# Designing a minibinder against a clostridial SGNH hydrolase-type protein

A tyrosine, with its broad ring and hydrogen-bonding hydroxyl, sits among the loops that form this binding site. The target is an SGNH hydrolase-type esterase domain-containing protein from Clostridia, and the binder is a helical protein of 69 residues. All structures and binding outcomes here come from computation, not measurement.

Target sequence: MKKVTLLGDSIRQIGYGKSVEEALKKEGIEVFQPEENCRFARYTFRMLFDYKDQIAGSDVIHWNNGLWDVSDLFGDGQFTPTAEYVETMCRIADVLLKITPKVIFATTTPVKDGYPYQSSEDIARLNAAVVPKLRAKGIVINDLYATVYPIKEQILREDDMIHLNDEGIKICSEQVLEAIRKMI

Starting binder: QEVDYEAMTIEELAEELTRLVEAGAPSATVYRVLAAMKKKFKASGSAEDAERYRRYAFLVALYVKRRRR

Co-folded model of the target and the binder:
Amino acid sequence: MKKVTLLGDSIRQIGYGKSVEEALKKEGIEVFQPEENCRFARYTFRMLFDYKDQIAGSDVIHWNNGLWDVSDLFGDGQFTPTAEYVETMCRIADVLLKITPKVIFATTTPVKDGYPYQSSEDIARLNAAVVPKLRAKGIVINDLYATVYPIKEQILREDDMIHLNDEGIKICSEQVLEAIRKMI
Amino acid sequence: QEVDYEAMTIEELAEELTRLVEAGAPSATVYRVLAAMKKKFKASGSAEDAERYRRYAFLVALYVKRRRR
């Protein structure tokens, strides 16, 4: 039996994660995803230790981190400086690649214009900083940012300006499933 | 919808934000006013405006959290 692990923040947790898990289970694939939000990259890194037994034996791992790291809650800079984010993401990648060579990183998705705690431009810069490093390690990129950005005003929720609405969940779930199926 | 928050001063934005919070305005509207305040303090570079922004950023985060429960 093949096994897939999904890691990620609320874009996975309350977004595409449930639909993707449901579809894969119908195909006879075991799925693990933590019920909790993986939050920021350093939190995810600790979770690789805490969830080691649940992640073990994965054939494909799909993961995202970025929205929490790029957030500027106090107006004095991002929660995680970009260089530290990249360093941590590379350490996460190294741990995941020891479990399976089939690792997929989903780029951090944009926000609606007018969201105060980060901008789509800041997110694009964060993605641009980390993606080449992950590609160099053999990680496959699932570019959700590129998919969401041109339609972000349509498929992100009106109330919170950051999470996928029902249409966005459908679009992103299909793309995540396609990326995983290519590697199973 | 047609309100140009970017044309308002940071003091006017703070007053507007307080009014909107007290009136129970939608989270997206409150977020957009806070974003305009952020632009104003970044443009001025003043420590006083940065501190004002921080207080309202906390107020907005708490407001939005309470509405979601």

Each trial mutates the running best, initially the starting binder, and is compared with it. Mutations always refer to the binder.

1. The binder's Ala35 rests against target Gly114 and Pro116, while its Ala61 grazes target Tyr117. Does p.Ala35Asn + p.Ala61Glu undermine what the starting binder does well? No, it builds on it in the prediction, and both mutations are carried forward. Asn35 adds contact with Tyr115, and Glu61 lies against Tyr117 and hydrogen-bonds to it, while binder Ala57 loses its backbone bond to that tyrosine. Longer reach plausibly helps, though this trial cannot divide the credit.

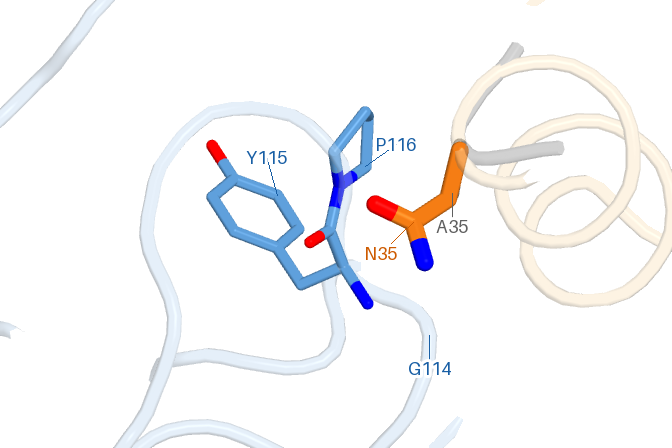
The p.Ala35Asn site beside target Gly114, Tyr115 and Pro116, with the old side chain gray, the new one orange and target residues blue. In every panel, a dashed line is a polar contact in that particular model; the discussion ignores those that don't recur across predictions.

2. Binder Arg54 lies against target Phe74 and hydrogen-bonds to its backbone. Is p.Arg54Gly beneficial, detrimental or neutral? Strongly detrimental to predicted binding. Glycine makes no lasting contact with the target. Losing the hold on Phe74 is the likely cause, and glycine may also destabilize the binder's third helix.

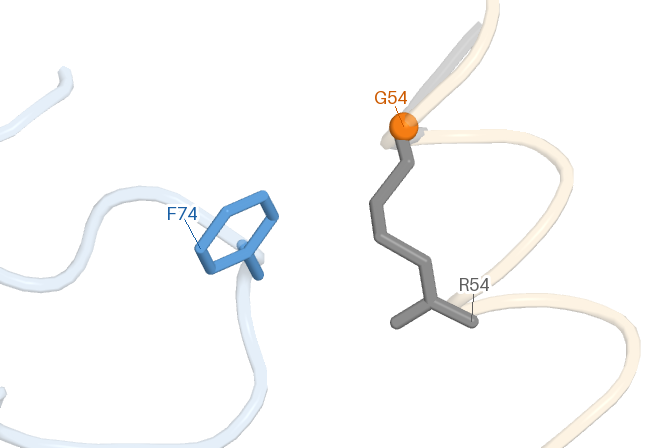
The p.Arg54Gly site with target Phe74.

3. Consider p.Ala57Phe, at an alanine that only brushes target Tyr117. Does it raise, lower or preserve binding? It lowers predicted binding sharply. The complex cannot be modelled with confidence, so the new contacts are unknown. A phenyl ring may be too large for the available space.

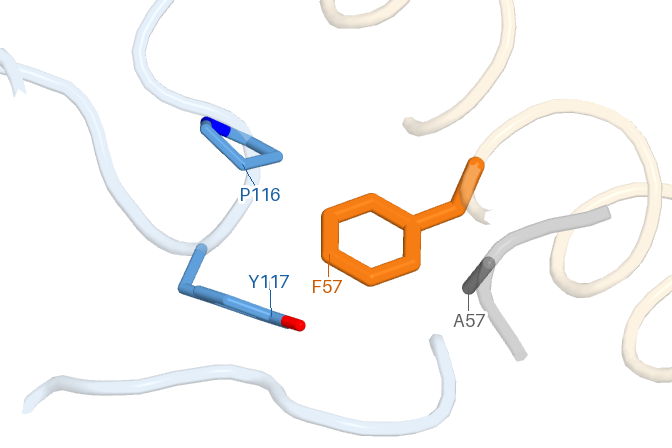
The p.Ala57Phe site with target Pro116 and Tyr117.

4. Binder Thr18 is off the interface, while Asn35 lies along target Gly114, Tyr115 and Pro116. Does p.Thr18Asp + p.Asn35Ala give tighter, looser or the same binding? About the same is predicted, and the running best stands. Asp18 also stays clear of the target, and Ala35 keeps only Pro116. Asn35 therefore looks dispensable, which points toward Glu61 as the source of the gain in trial 1.

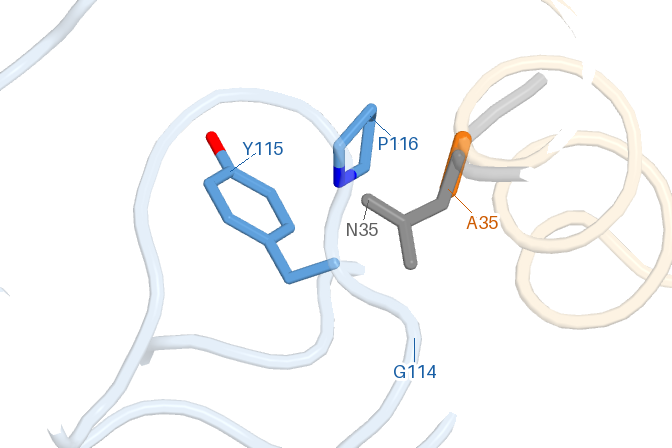
The p.Asn35Ala site with target Gly114, Tyr115 and Pro116.

5. Binder Glu61 touches target Tyr117 and hydrogen-bonds to it. Does p.Glu61Ser undermine the running best? Yes, predicted binding weakens. Ser61 has no steady partner on the target. Serine can form hydrogen bonds too, but like the original alanine it is probably too short to engage the tyrosine from here.

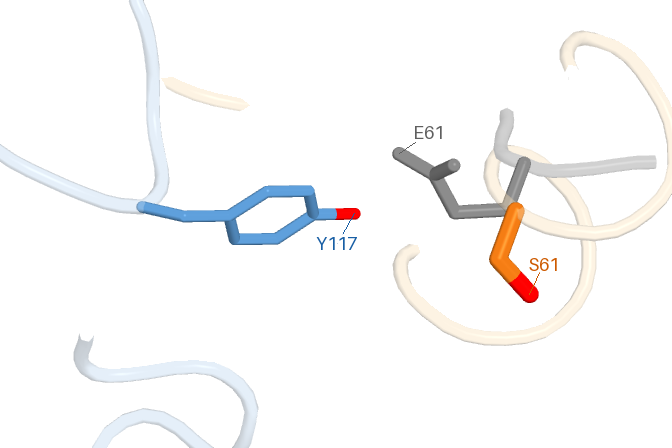
The p.Glu61Ser site with target Tyr117.

6. Binder Ala28 nestles against target Glu158 and Met161, while Lys38 forms a salt bridge with Asp72 and bonds to the Pro116 backbone. Which word suits p.Ala28Lys + p.Lys38Arg: beneficial, detrimental or neutral? Detrimental, by a wide predicted margin. Arg38 retains the lysine's interactions. Lys28 pairs with Glu158 but comes near the target's positively charged Lys112, and binder Arg32 loses its hold on Asp113, Gly114 and Met161. Repulsion and crowding around position 28 could be responsible, although neither mutation is tested alone.

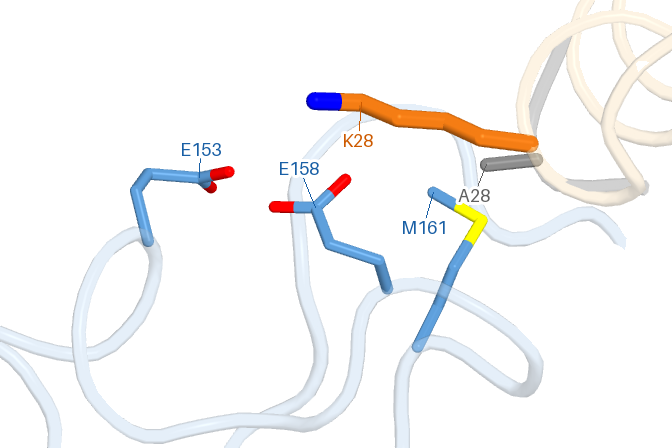
The p.Ala28Lys site with target Glu153, Glu158 and Met161.

7. Binder Arg32 bonds to the backbone of target Asp113 and touches Gly114 and Met161, while Tyr53 rests on target Gly75. Does p.Arg32Gln + p.Tyr53Asn raise, lower or preserve binding? It greatly lowers predicted binding, and no reliable arrangement of the complex emerges. Shortening side chains at separate parts of the interface may remove too much support, but their individual effects are unresolved.

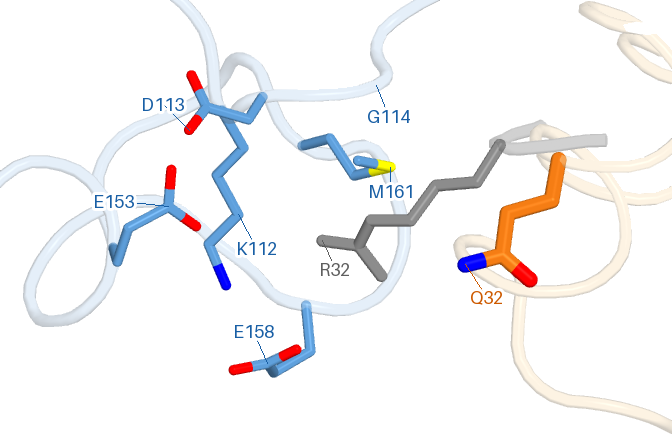
The p.Arg32Gln site with nearby target residues, including Asp113, Gly114, Glu158 and Met161.

8. Binder Tyr31 lies across target Tyr115, Pro116 and Met161, and Lys38 holds Asp72 and the Pro116 backbone. What is the verdict on p.Tyr31Leu + p.Lys38Met: tighter, looser or the same? Much looser, by prediction. Leu31 gives up Tyr115, and uncharged Met38 loses both the salt bridge and the hydrogen bond, merely skimming Pro116. The smaller packing surface, the missing charge or both could account for the drop.

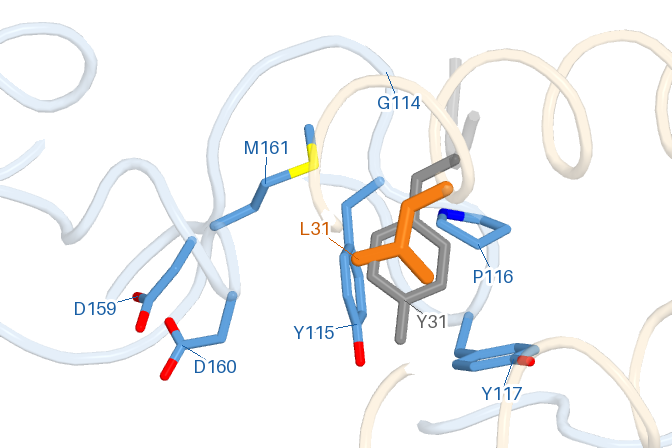
The p.Tyr31Leu site with nearby target residues, including Tyr115, Pro116, Tyr117 and Met161.

9. Binder Arg32 reaches target Asp113, Gly114 and Met161, and Asn35 follows the loop from Gly114 to Pro116. Does p.Arg32Lys + p.Asn35Val undermine the running best? Yes, binding is expected to weaken. Lys32 falls out of steady contact and Val35 keeps only Pro116, and new contacts from binder Ser27 and Ala57 do not compensate. Since position 35 tolerates alanine, suspicion falls on losing arginine's long reach, though valine, which fits helices less well, may contribute.

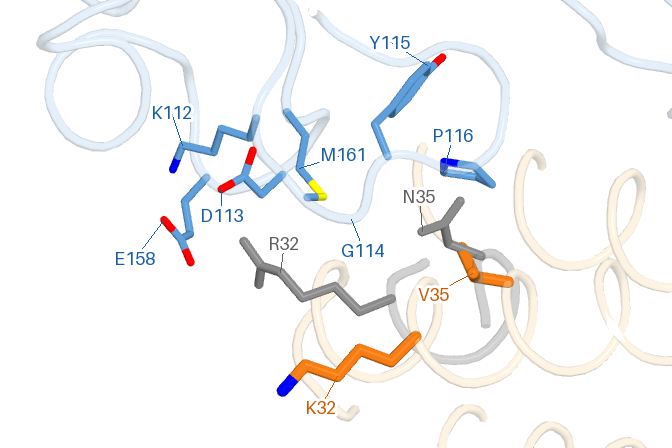
The p.Arg32Lys + p.Asn35Val sites with nearby target residues, including Asp113, Gly114, Pro116 and Met161.

10. Binder Ser27 makes only glancing contact with target Asp159. Is p.Ser27Ile beneficial, detrimental or neutral? Beneficial in the prediction, and it joins the running best. Ile27 sits against Asp159, binder Arg68 gains a bond to the Asp159 backbone and contact with Asp160, and binder Phe58 meets target Phe74. Isoleucine cannot pair with an acid's charge, so the gain probably comes from a closer fit and better seating of the binder.

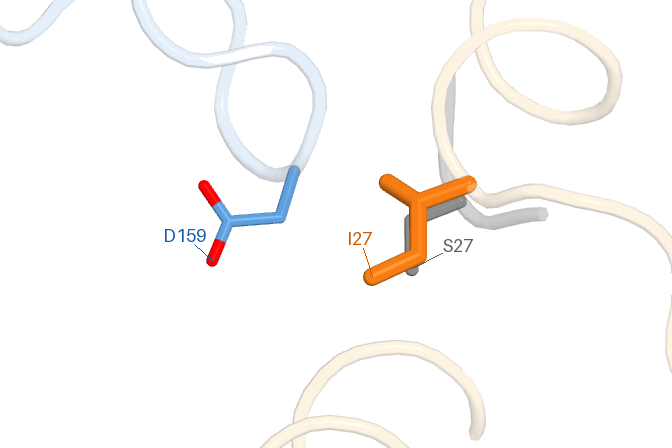
The p.Ser27Ile site with target Asp159.

11. Consider p.Ala57Val, where the alanine still scarcely meets target Tyr117. Does it raise, lower or preserve binding? It raises predicted binding and is carried forward. Val57 fits against target Leu73 and Tyr117, while binder Tyr53 gains a hydrogen bond to the Leu73 backbone and contact with Phe74. Taken with trial 3, this suggests a hydrophobic gap that alanine underfills and phenylalanine overfills.

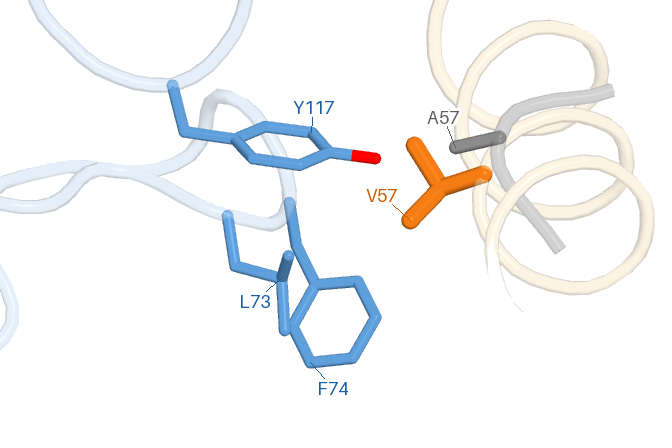
The p.Ala57Val site with target Leu73, Phe74 and Tyr117.

12. Binder Ala28 touches target Glu158 and Met161. Is binding tighter, looser or the same with p.Ala28Ser? Essentially the same in the model, so alanine stays. Ser28 keeps those contacts and adds a hydrogen bond to Glu158. That bond may only repay the cost of displacing water from the two polar groups.

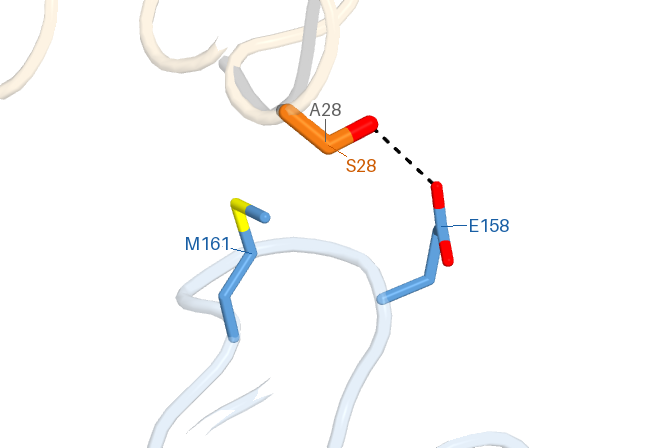
The p.Ala28Ser site with target Glu158 and Met161.

13. Binder Val33 belongs to the second helix and has no regular contact with the target. Does p.Val33Ala undermine the running best? No, predicted binding keeps pace, though the mutation is not adopted. Ala33 is also out of contact, and the helix apparently tolerates the smaller side chain.

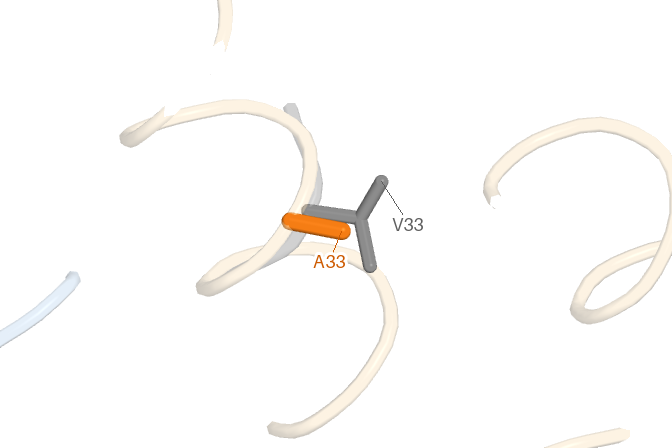
The p.Val33Ala site, with no target residue close enough to draw.

14. Binder Tyr53 now bonds to the backbone of target Leu73 and leans on Phe74. Would you call p.Tyr53Phe beneficial, detrimental or neutral? Detrimental to predicted binding. Phe53 touches Phe74 and Gly75 but has no hydroxyl for the hydrogen bond. Binder Phe41 and Lys42 also lose their hold on Gly75, and Val57 parts from Leu73, suggesting that the hydroxyl keeps this whole loop aligned with the binder.

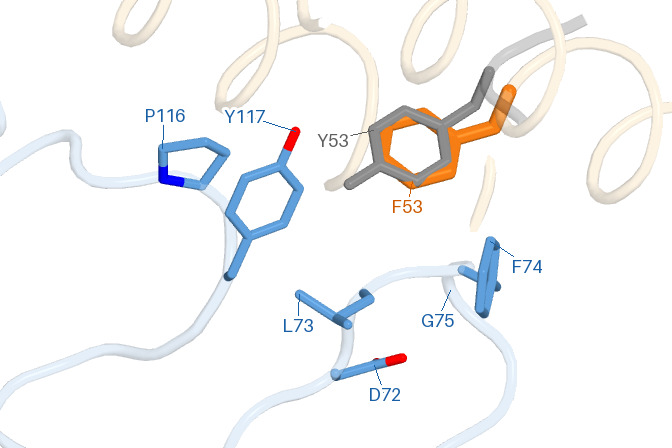
The p.Tyr53Phe site with nearby target residues, including Leu73, Phe74 and Gly75.

15. Consider p.Glu2Arg, in a binder loop position that does not engage the target. Does it raise, lower or preserve binding? It preserves predicted binding and is set aside. Arg2 finds no partner either, so the charge reversal is probably too remote to matter.

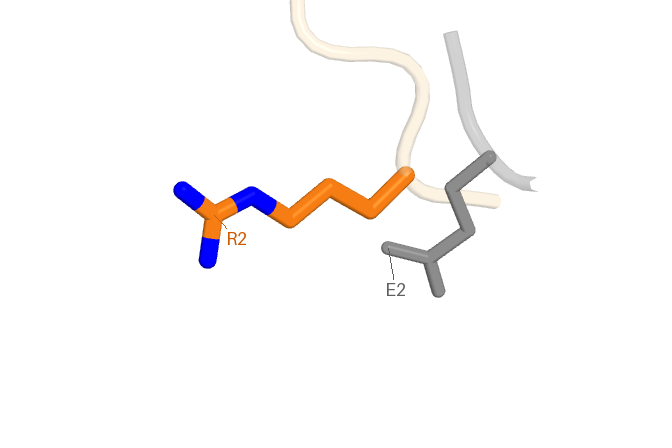
The p.Glu2Arg site, with the old binder laid onto the new pose and no target residue close enough to draw.

16. In the running best, binder Arg32 touches target Gly114 and Met161 and forms a salt bridge with Glu158. What is the verdict on p.Arg32Gln alone: tighter, looser or the same? Looser, the prediction says. Gln32 only brushes Gly114, and binder Asn35 loses Tyr115. Glutamine lacks arginine's charge, but lysine also drops out of contact in trial 9, so length and shape probably matter too.

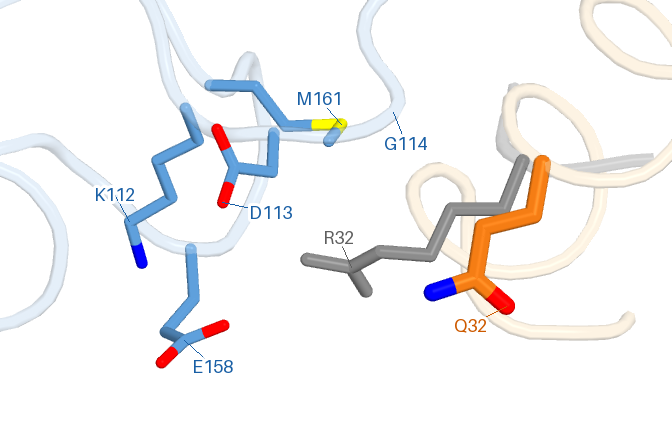
The p.Arg32Gln site with target Lys112, Asp113, Gly114, Glu158 and Met161.

17. Binder Asn35 lies against target Gly114, Tyr115 and Pro116. Does p.Asn35Gly undermine the running best? No, it keeps pace in the prediction, and asparagine is retained. Gly35 hardly reaches Gly114 and Pro116. As with alanine in trial 4, the lost contacts seem to contribute little.

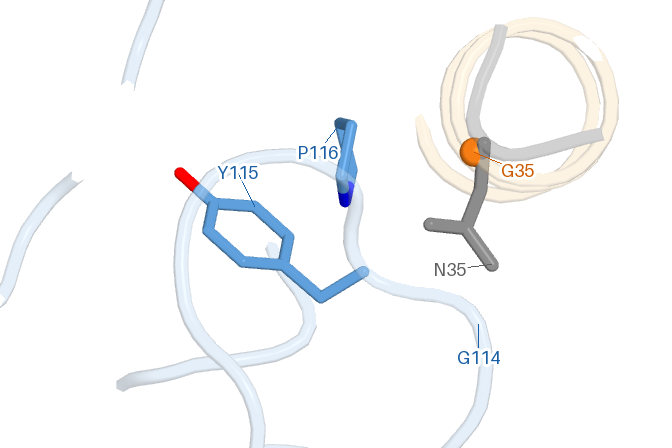
The p.Asn35Gly site with target Gly114, Tyr115 and Pro116.

18. Binder Ala28 meets target Glu158 and Met161, while Tyr53 holds Phe74 and the Leu73 backbone. Is p.Ala28Ser + p.Tyr53Phe beneficial, detrimental or neutral? Detrimental to predicted binding, so neither is kept. Ser28 bonds to Glu158 again, and Phe53 brings the same losses around Leu73 and Gly75 as in trial 14. The single mutations point to the missing tyrosine hydroxyl as the cause.

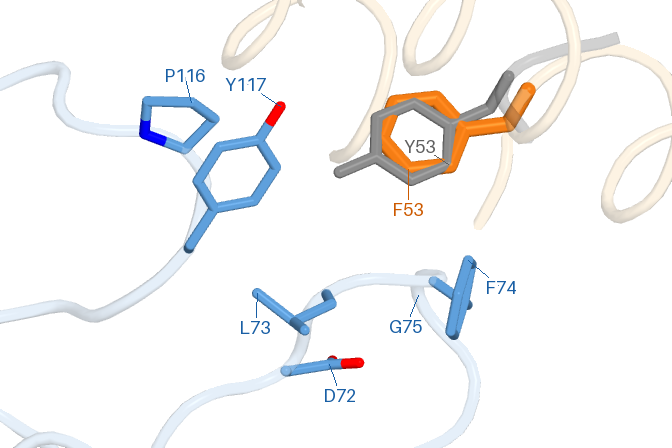
The p.Tyr53Phe site in the double mutant, with nearby target residues including Leu73, Phe74 and Gly75.

The best design overall comes from trial 11 and carries p.Ser27Ile + p.Ala35Asn + p.Ala57Val + p.Ala61Glu. Its interface is modelled with confidence, and it is predicted to bind far better than the starting binder.

Final binder: QEVDYEAMTIEELAEELTRLVEAGAPIATVYRVLNAMKKKFKASGSAEDAERYRRYVFLVELYVKRRRR

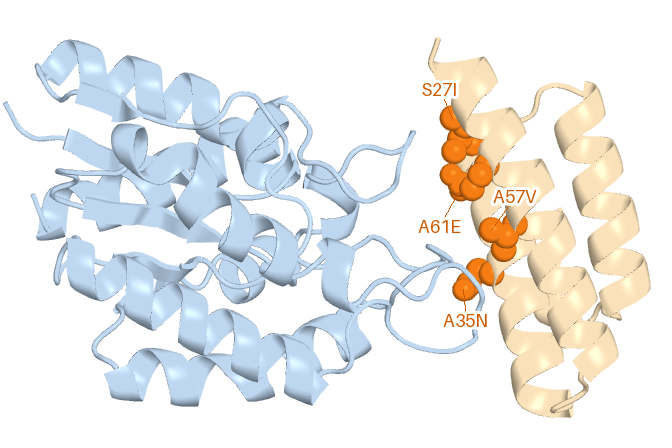
The final complex, with the target pale blue, the binder pale orange and side chains that differ from the start as orange spheres.

The predictions favor a binder that surrounds target Tyr117 and grips the loops on either side. Next to the tyrosine, they favor a modest hydrophobic side chain, valine, at binder position 57 and a long hydrogen-bond acceptor, glutamate, at 61. The target's Leu73 to Gly75 loop offers backbone hydrogen bonds, taken up by binder Tyr53 and Arg54. On the other side, isoleucine at 27 suits target Asp159, arginine at 32 reaches Glu158 and Met161, and a small residue serves at 28. The binder's aromatic Tyr31 and positively charged Lys38 also look worth keeping, though they are only tested in paired mutations.

The predictions argue against a bulky ring at 57, removing the hydroxyl at 53, and shortening the side chains at 32, 54 or 61. Lysine at 28, near target Lys112, is suspect. Position 35 tolerates smaller residues, and the mutations tried at 2, 18 and 33 make little predicted difference.